Nanobody variants against an AraC/XylS-type domain from Stenotrophomonas

The surface covered by this binder is a patchwork on a small helical protein: exposed greasy side chains lie close to both basic and acidic ones. The target is the HTH araC/xylS-type domain-containing protein from Stenotrophomonas, a member of a family best known for binding DNA. The binder is a nanobody of 118 residues, and numbering runs sequentially along each chain rather than following an antibody scheme.

Target sequence: MRRAIDYIEQHLYEPVCVEQLAAAACMSRFHFARTFRAHTGLSPMEYLRQRRIEQARHLLREGGRKVCQVASDLCFFDQSHFVRSFRRATGCTPARYAAAARAA

Starting nanobody sequence: QVQLQESGGGLVQAGGSLRLSCAASGYAVSDRYMGWYRQAPGKEREFVAAIYRDGSTNYADSVKGRFTISRDNAKNTVYLQMNSLKPEDTAVYYCAAKDPYSDMVGYWGQGTQVTVSS

Predicted starting complex, target first:
Amino acid sequence: MRRAIDYIEQHLYEPVCVEQLAAAACMSRFHFARTFRAHTGLSPMEYLRQRRIEQARHLLREGGRKVCQVASDLCFFDQSHFVRSFRRATGCTPARYAAAARAA
Amino acid sequence: QVQLQESGGGLVQAGGSLRLSCAASGYAVSDRYMGWYRQAPGKEREFVAAIYRDGSTNYADSVKGRFTISRDNAKNTVYLQMNSLKPEDTAVYYCAAKDPYSDMVGYWGQGTQVTVSS
Repeated sequence: MRRAIDYIEQHLYEPVCVEQLAAAACMSRFHFARTFRAHTGLSPMEYLRQRRIEQARHLLREGGRKVCQVASDLCFFDQSHFVRSFRRATGCTPARYAAAARAA
Repeated sequence: QVQLQESGGGLVQAGGSLRLSCAASGYAVSDRYMGWYRQAPGKEREFVAAIYRDGSTNYADSVKGRFTISRDNAKNTVYLQMNSLKPEDTAVYYCAAKDPYSDMVGYWGQGTQVTVSS
């Protein structure tokens, strides 16, 4: 299980599928998904998304990247999907978050 | 297992056209979100176009009016018609498939090179 989490942390900027995570854990896809949820409380892809949103917060605080580029860097399908995920997780849009972080 | 295979790249003069193809296996393009990304040498990967389950499309501002994404469900293939090509369009183009359970890309192809000479 730790190996799958390490794989997630090492591949935040690259496409990841459940098969790759299961392989990292040396498990079948079905067994892996159940075990991962039992261990972390989240599905593998929900965990990955949470980690990518946390990384997006860091990138937006640093500045220098457009919202669309942050979405592409972290492998969200498009900007609209990223904005929706970000707002759902943080309560505000990426643009608003970045503006607030720069004003502080 | 999902596999995406791009083809149709090559060398073309500015103002020319190319059509990229992405053949999918293990993944039905008709019911899914499909897209194209590109990465130029020394630059970060960027979104190009997407086609959604309902057939609606989305394009990056830099390619609107010049590029058209479409799909052929019978051939399980997604296309990117690229017209009025510019040297700035030079990149490796990747076919992408959305993960069905998240807002993220789940699968990439290996990429096809497009080179636009001035």

Structures and outcomes alike are computed, not measured: models generate the interfaces, and scoring those interfaces gives the predicted effect on binding.

At the centre of the target's surface is a loop containing C75, F76, F77 and D78. On one side, helical residues M45, L48, R49 and R52 form a partly greasy, partly basic face. On the other lie H81, R84 and S85, while P15, V16, C17 and E19 form a further edge. In the starting model, the nanobody's CDR3 crosses the middle of this surface. Its M104 reaches into the M45, L48, R49, R52 and F76 group, D103 forms a salt bridge with target R84, and V105 pairs backbone to backbone with C75. From the framework, E44 hydrogen-bonds to Q69 and R45 to the backbone of Y13.

The first variant carries the substitution Y101S in CDR3. In the starting model, Y101 only grazes target R29, so its large aromatic ring has little to do at the interface. Y101S on the binder: binding is predicted to go up against the starting design, and the substitution is carried forward. The new S101 makes only a marginal contact with M45. The gain may reflect the removal of a bulky, poorly used ring, since no strong new contact accounts for it.

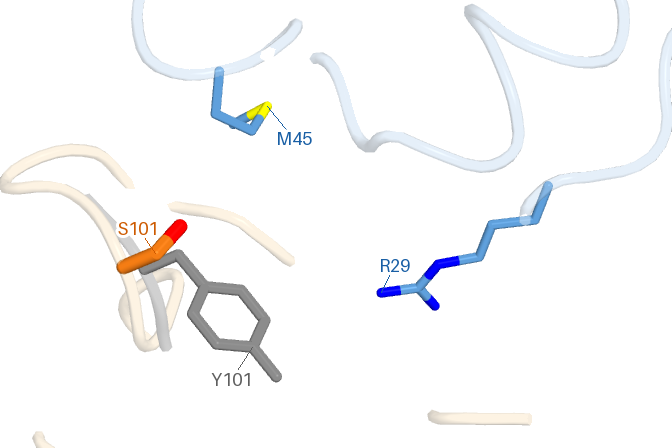
Close-up of Y101S, with the old side chain in gray, the new one in orange and target residues R29 and M45 in blue. The close-ups each come from a single predicted structure, whose polar contacts are dashed; the text follows the consensus of the predictions, so the two can differ.

The next variant has M34V in CDR1. M34 lies at the margin of the interface, touching target F77 only lightly. With M34V, this binder is predicted to grip the target far worse, so M34 stays. The model finds no reliable placement for the variant, leaving no new contacts to interpret. Valine is shorter than methionine, but the light contact with F77 does not by itself explain so large a loss.

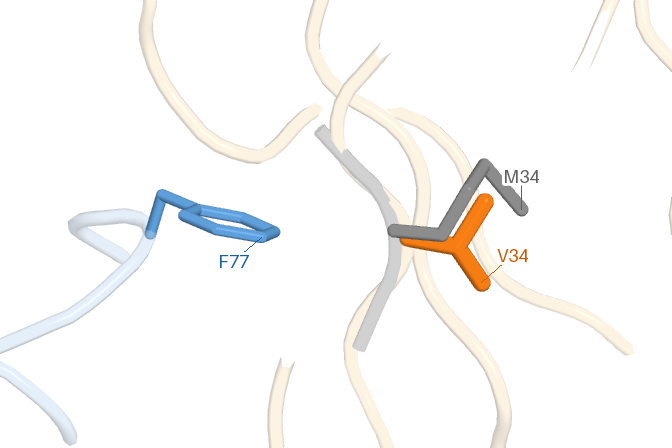
Close-up of M34V laid onto the earlier design's pose, with target residue F77 drawn.

A50Y changes a small CDR2 residue that rests against target F77. For the A50Y variant, the predicted binding affinity declines by a large margin, and A50 is retained. Y50 still packs against F77, adds D78, and its side chain hydrogen-bonds to the backbone of F77. Meanwhile, F47 of the binder loses its packing on D78. The likely trouble is size: a tyrosine may crowd a place that suits alanine, even though it makes more contacts.

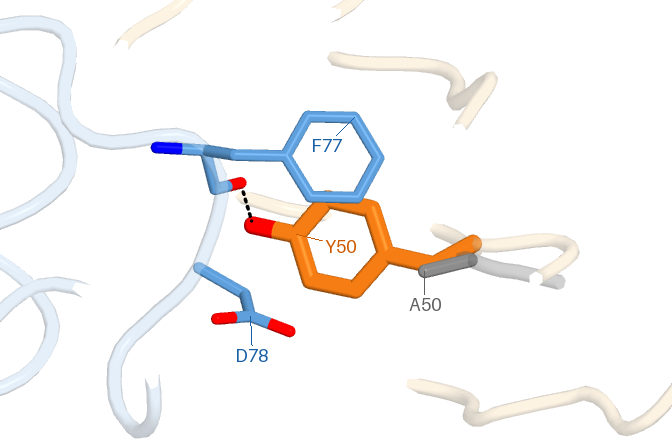
Close-up of A50Y, with target residues F77 and D78 drawn.

Two substitutions arrive together in the following variant: Y33D in CDR1 and K98L in CDR3. Both original residues pack on target F77 and H81. Against the target, the Y33D, K98L form is predicted to perform better than the best design so far, and both substitutions are carried forward. D33 keeps F77 but loses its packing on H81, while L98 retains both neighbours. Elsewhere, S101 gains a backbone hydrogen bond to R49, and Y107 gains packing on E19 and a hydrogen bond to R29. Leucine's uncharged, greasy side chain plausibly suits F77 better than lysine's does, but the pair does not show which substitution brings the gain.

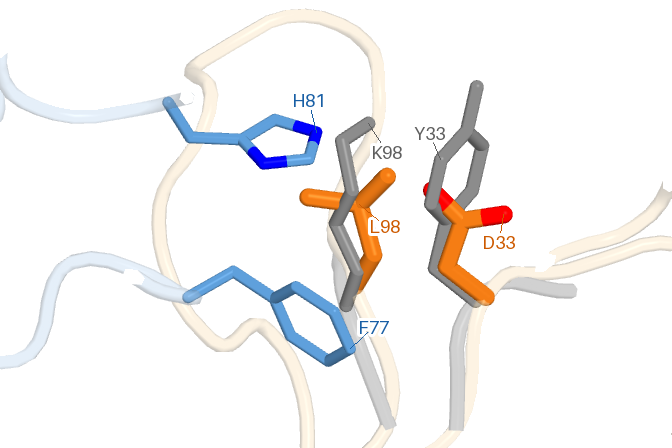
Close-up of K98L and Y33D, with target residues F77 and H81 drawn.

A97Y places a large aromatic side chain at the base of CDR3, where A97 only skims target F77. A97Y on the binder: binding is predicted to go down against the best design so far, which remains unchanged. Y97 gains no substantial contact of its own. Y37 loses its hydrogen bond to the backbone of F76, M104 loses M45, and Y107 loses E19. The added bulk may disturb neighbouring contacts without repaying the cost.

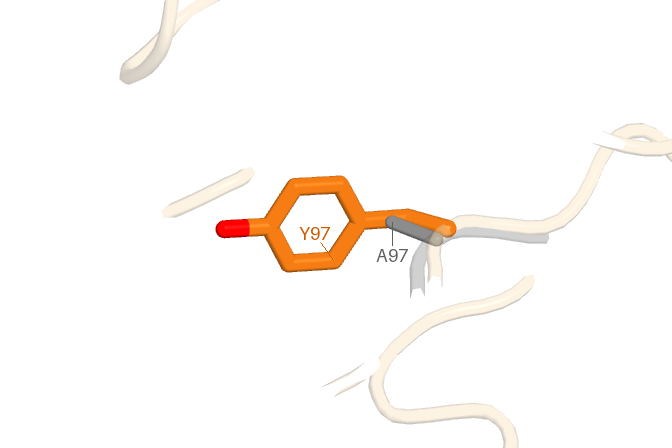
Close-up of A97Y, with no target residue close enough to be drawn.

At position 105 in CDR3, the next substitution is V105I. V105 packs on target F77 and pairs with C75 through the backbone. With V105I, this binder is predicted to grip the target better, and I105 joins the best design so far. The pairing with C75 survives, although packing on F77 is no longer seen. R45 gains a backbone hydrogen bond to S72, and W108 exchanges C75 for V16 and C17; Y37 loses its hydrogen bond to the backbone of F76. Isoleucine's slightly larger greasy side chain may suit this setting, though the mixed contact changes do not settle the reason.

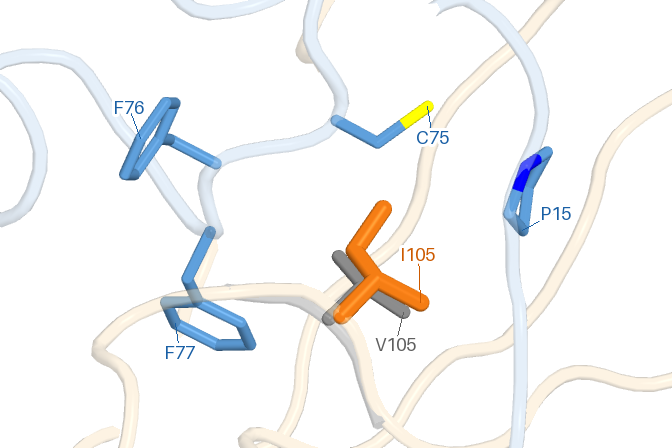
Close-up of V105I, with target residues P15, C75, F76 and F77 drawn.

A50D and I105N come together in the next variant. Before the change, A50 packs on F77 and I105 holds the backbone pairing with C75. For the A50D, I105N variant, the predicted binding affinity declines sharply, and neither substitution is kept. The modelled placement is too uncertain to supply dependable contacts. Putting a charge and a polar amide where two nonpolar side chains sat is a plausible cause, but their separate effects remain unknown.

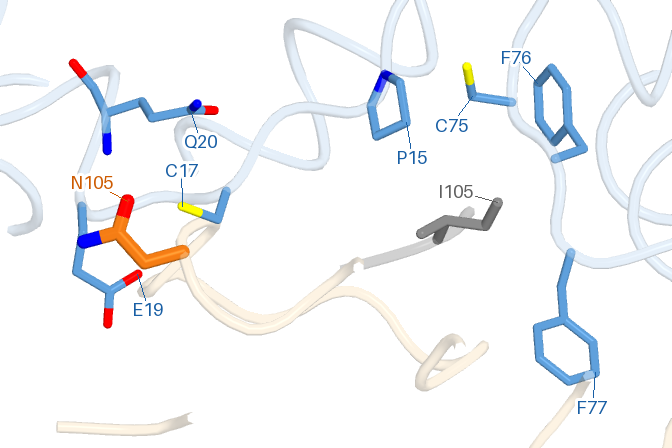
Close-up of I105N laid onto the earlier design's pose, with target residues P15, C17, E19, Q20, C75, F76 and F77 drawn.

L98P returns to the CDR3 position beside target F77 and H81, both of which L98 packs against. Against the target, the L98P form is predicted to perform worse than the best design so far, so L98 remains. P98 still meets F77 but loses H81. Y37 regains a hydrogen bond to the backbone of F76, while Y107 loses E19 and W108 loses Q20. Proline's smaller side chain appears to fill this greasy spot less fully than leucine's.

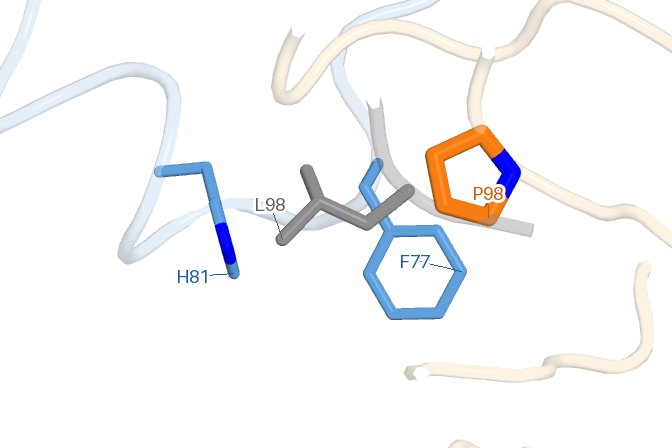
Close-up of L98P, with target residues F77 and H81 drawn.

D103G removes a side chain with several apparent roles: D103 packs on target H81, forms a salt bridge with R84 and hydrogen-bonds to S85. It also pairs with F77 through the backbone. D103G on the binder: binding is predicted to stay flat against the best design so far, and D103 is retained. G103 keeps only the backbone pairing with F77, while Y37 gains packing on that residue. The lost side-chain contacts may therefore add little net benefit in this model, however impressive they look.

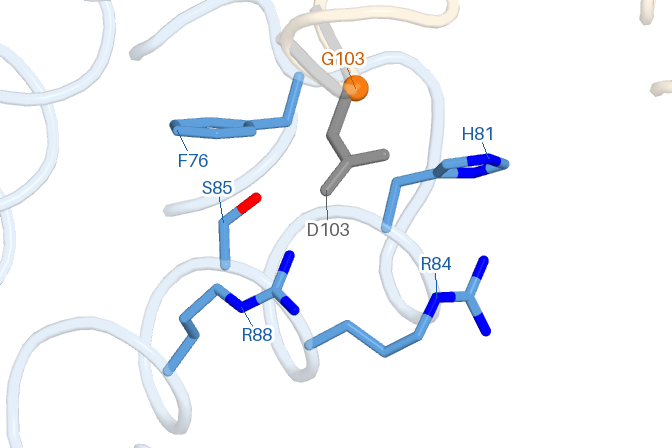
Close-up of D103G, with target residues F76, H81, R84, S85 and R88 drawn.

Y52W in CDR2 and D99G in CDR3 are combined next. Y52 hydrogen-bonds to target D78, while D99 packs on M45. With Y52W and D99G, this binder is predicted to grip the target far worse, and neither substitution is carried forward. W52 keeps the bond to D78 and adds S80, but G99 has no lasting target contact. D103 moves its salt bridge from R84 to R49, S102 loses M45 and Y107 loses C17. Glycine's missing side chain could contribute to the loss near M45, but the pair cannot separate that effect from the larger ring at 52.

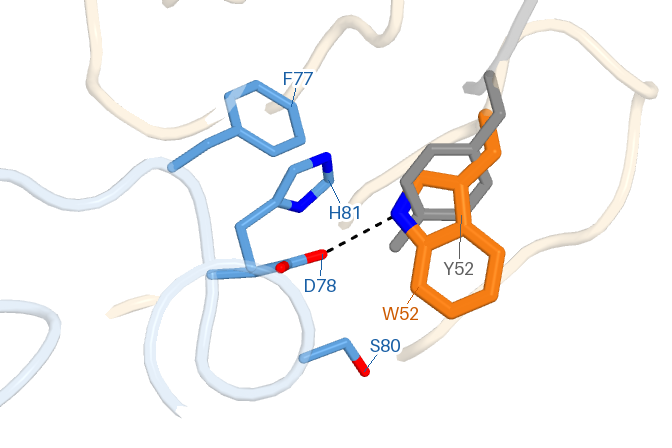
Close-up of Y52W, with target residues F77, D78, S80 and H81 drawn.

M104Q and G106I alter the centre of CDR3 together. M104 packs on target M45, L48, R49, R52 and F76; G106 lightly touches V16 and C17. For the M104Q, G106I variant, the predicted binding affinity declines strongly, leaving M104 and G106 in place. Q104 retains R49 and F76 and hydrogen-bonds to R52, but loses M45 and L48. I106 packs on F77. The whole binder shifts, and the framework contacts of E44 with Q69 and of R45 with Y13 and Q69 disappear. Polar glutamine may suit the greasy part of this patch less well, although added bulk at 106 could also matter.

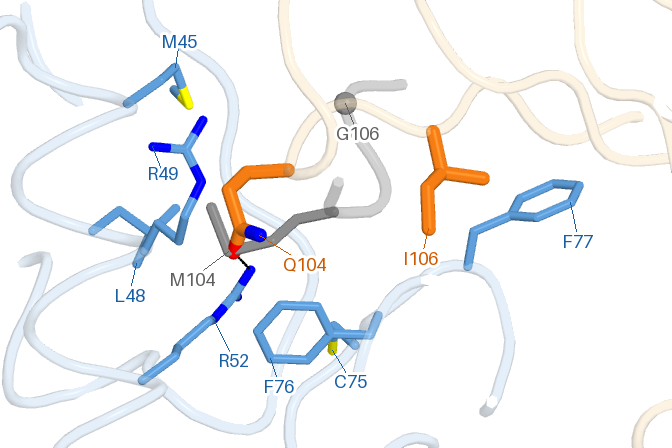
Close-up of M104Q and G106I, with target residues M45, L48, R49, R52, C75, F76 and F77 drawn.

S101D revisits the position first changed from tyrosine. S101 now makes a backbone hydrogen bond to target R49. Against the target, the S101D form is predicted to perform on a par with the best design so far, and S101 stays. D101 makes the same backbone bond. Because that contact does not depend on the side chain, its survival fits the unchanged prediction; the new negative charge brings no visible advantage.

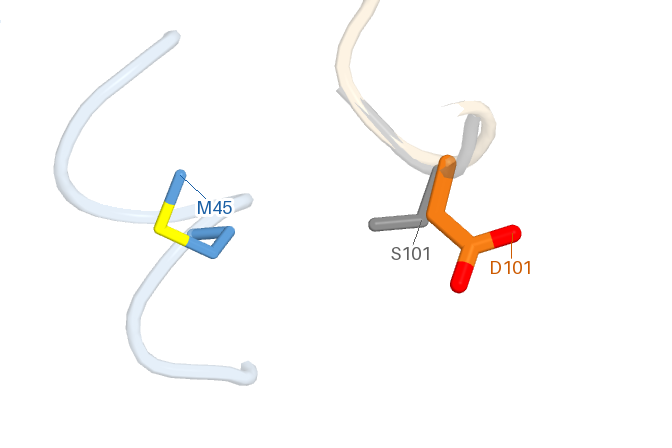
Close-up of S101D, with target residue M45 drawn.

L98T and I105L are tested as a pair. L98 packs on target F77 and H81, and I105 pairs with C75 through the backbone. L98T and I105L on the binder: binding is predicted to go down heavily against the best design so far, which is unchanged. T98 retains F77 but loses H81. L105 packs on P15, C75 and F77 and pairs with both V16 and C75, yet S101 loses its bond to R49, M104 loses R52 and Y107 loses E19. Threonine is smaller and more polar than leucine, a plausible handicap here, but the share owed to I105L is unknown.

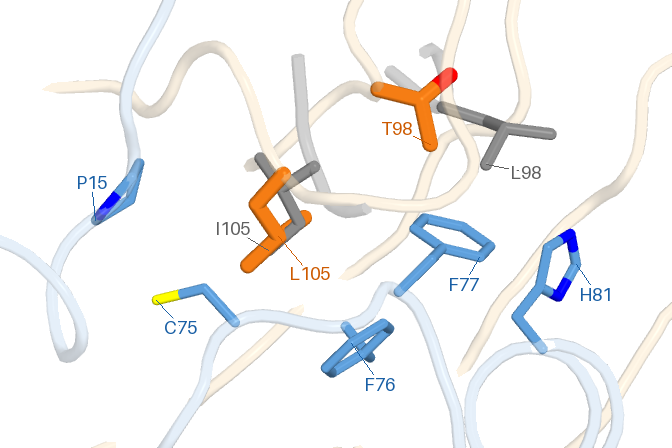
Close-up of I105L and L98T, with target residues P15, C75, F76, F77 and H81 drawn.

D99I replaces an acidic residue that packs on target M45. With D99I, this binder is predicted to grip the target worse, so D99 stays. I99 keeps M45 and adds C17. S102 exchanges its packing on M45 for a backbone hydrogen bond to R49, while Y107 loses E19 and W108 loses V16. Extra greasy contact at 99 evidently does not secure a better prediction; the lost neighbouring contacts may offset it.

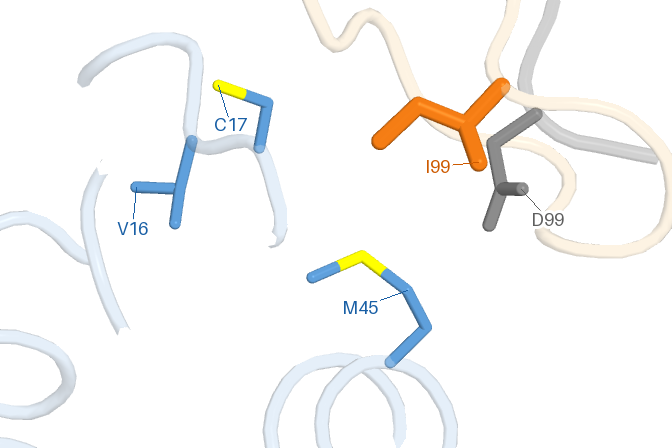
Close-up of D99I, with target residues V16, C17 and M45 drawn.

A97S makes a small polar change where A97 only brushes target F77. For the A97S variant, the predicted binding affinity holds steady, and A97 is retained. S97 still makes just that slight contact, while Y37 and Y52 gain packing on F77. The similar sizes of alanine and serine fit the neutral result.

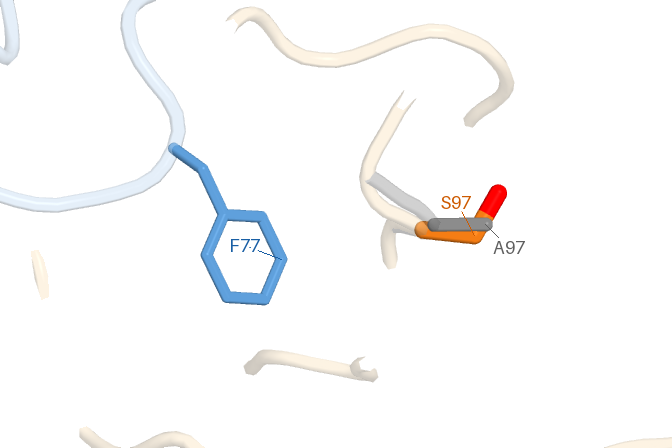
Close-up of A97S, with target residue F77 drawn.

Y107R changes a CDR3 tyrosine that packs on target C17 and E19 and hydrogen-bonds to E19. Against the target, the Y107R form is predicted to perform far worse than the best design so far, and Y107 remains. R107 forms a salt bridge with E19 but loses C17. I105 gains P15 and F77, whereas D99 loses M45 and W108 loses V16 and C17. The opposite charge does not appear to compensate for losing the aromatic side chain and its surroundings.

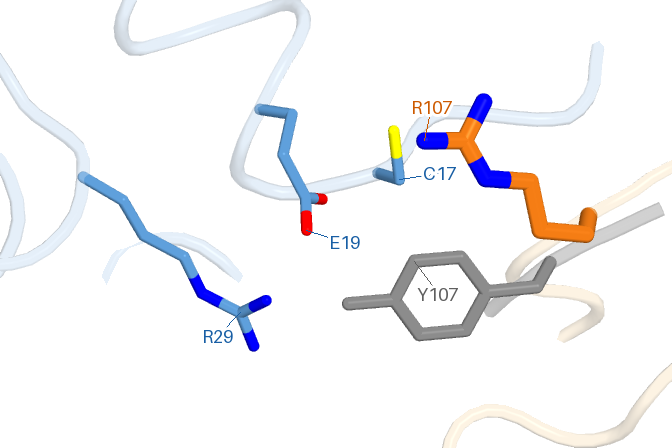
Close-up of Y107R, with target residues C17, E19 and R29 drawn.

S102N and Y107S form another CDR3 pair. S102 packs on target M45, while Y107 contacts C17 and E19, including a hydrogen bond to E19. S102N and Y107S on the binder: binding is predicted to go down by a large margin against the best design so far, and neither is adopted. N102 packs on R49 instead of M45, and S107 loses all lasting target contact. D103 gains a salt bridge with R88, but S101 loses its backbone bond to R49, D99 loses M45 and W108 loses V16. Serine's small side chain cannot replace tyrosine's broad ring, though S102N may also contribute.

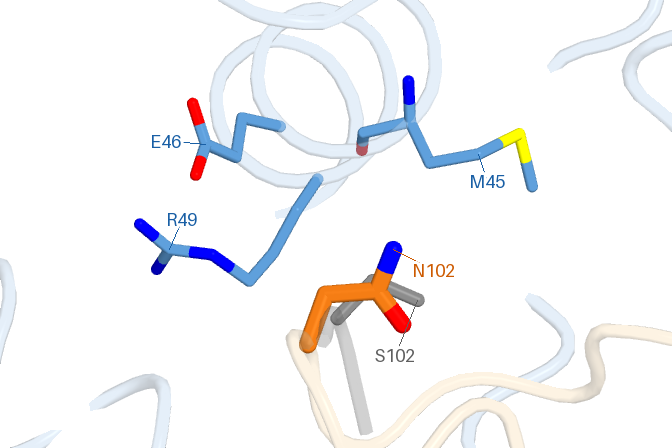
Close-up of S102N, with target residues M45, E46 and R49 drawn.

The overall best design therefore carries Y33D, K98L, Y101S and V105I, and is predicted to bind far better than the starting nanobody.

Final nanobody sequence: QVQLQESGGGLVQAGGSLRLSCAASGYAVSDRDMGWYRQAPGKEREFVAAIYRDGSTNYADSVKGRFTISRDNAKNTVYLQMNSLKPEDTAVYYCAALDPSSDMIGYWGQGTQVTVSS

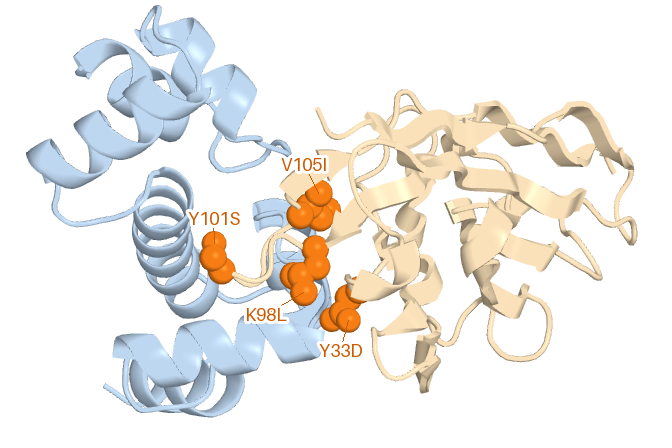
The whole final complex, with the target in pale blue, the binder in pale orange and the side chains that differ from the start shown as orange spheres.

For this target, the predictions favor a greasy CDR3 core that complements the F77 loop and the neighbouring M45 face. Leucine at 98 looks suitable beside F77 and H81; proline is predicted to be worse, and threonine appears only in a failing pair. Isoleucine at 105 is favored over valine, while the asparagine and leucine results there remain tied to other substitutions. Methionine at 104 spans M45, L48, R49, R52 and F76, but its advantage over glutamine is not isolated.

Tyrosine at 107 deserves particular care: it reaches C17 and E19, and arginine's salt bridge does not rescue the prediction. A small residue at 50 is favored over tyrosine, with aspartate doubtful because it was tried only in a pair. At 97, alanine and serine look interchangeable, but tyrosine does not. Serine at 101 is favored over tyrosine, and aspartate is equally acceptable.

Aspartate at 99 is predicted to serve better than isoleucine, despite isoleucine's wider contacts. The salt bridge from D103 to R84 looks dispensable, since glycine scores about the same. M34 is best left alone, though the reason is unclear. Above all, avoid adding bulk or charge merely to collect contacts: the predictions favor side chains that suit their immediate surroundings while preserving the rest of the interface.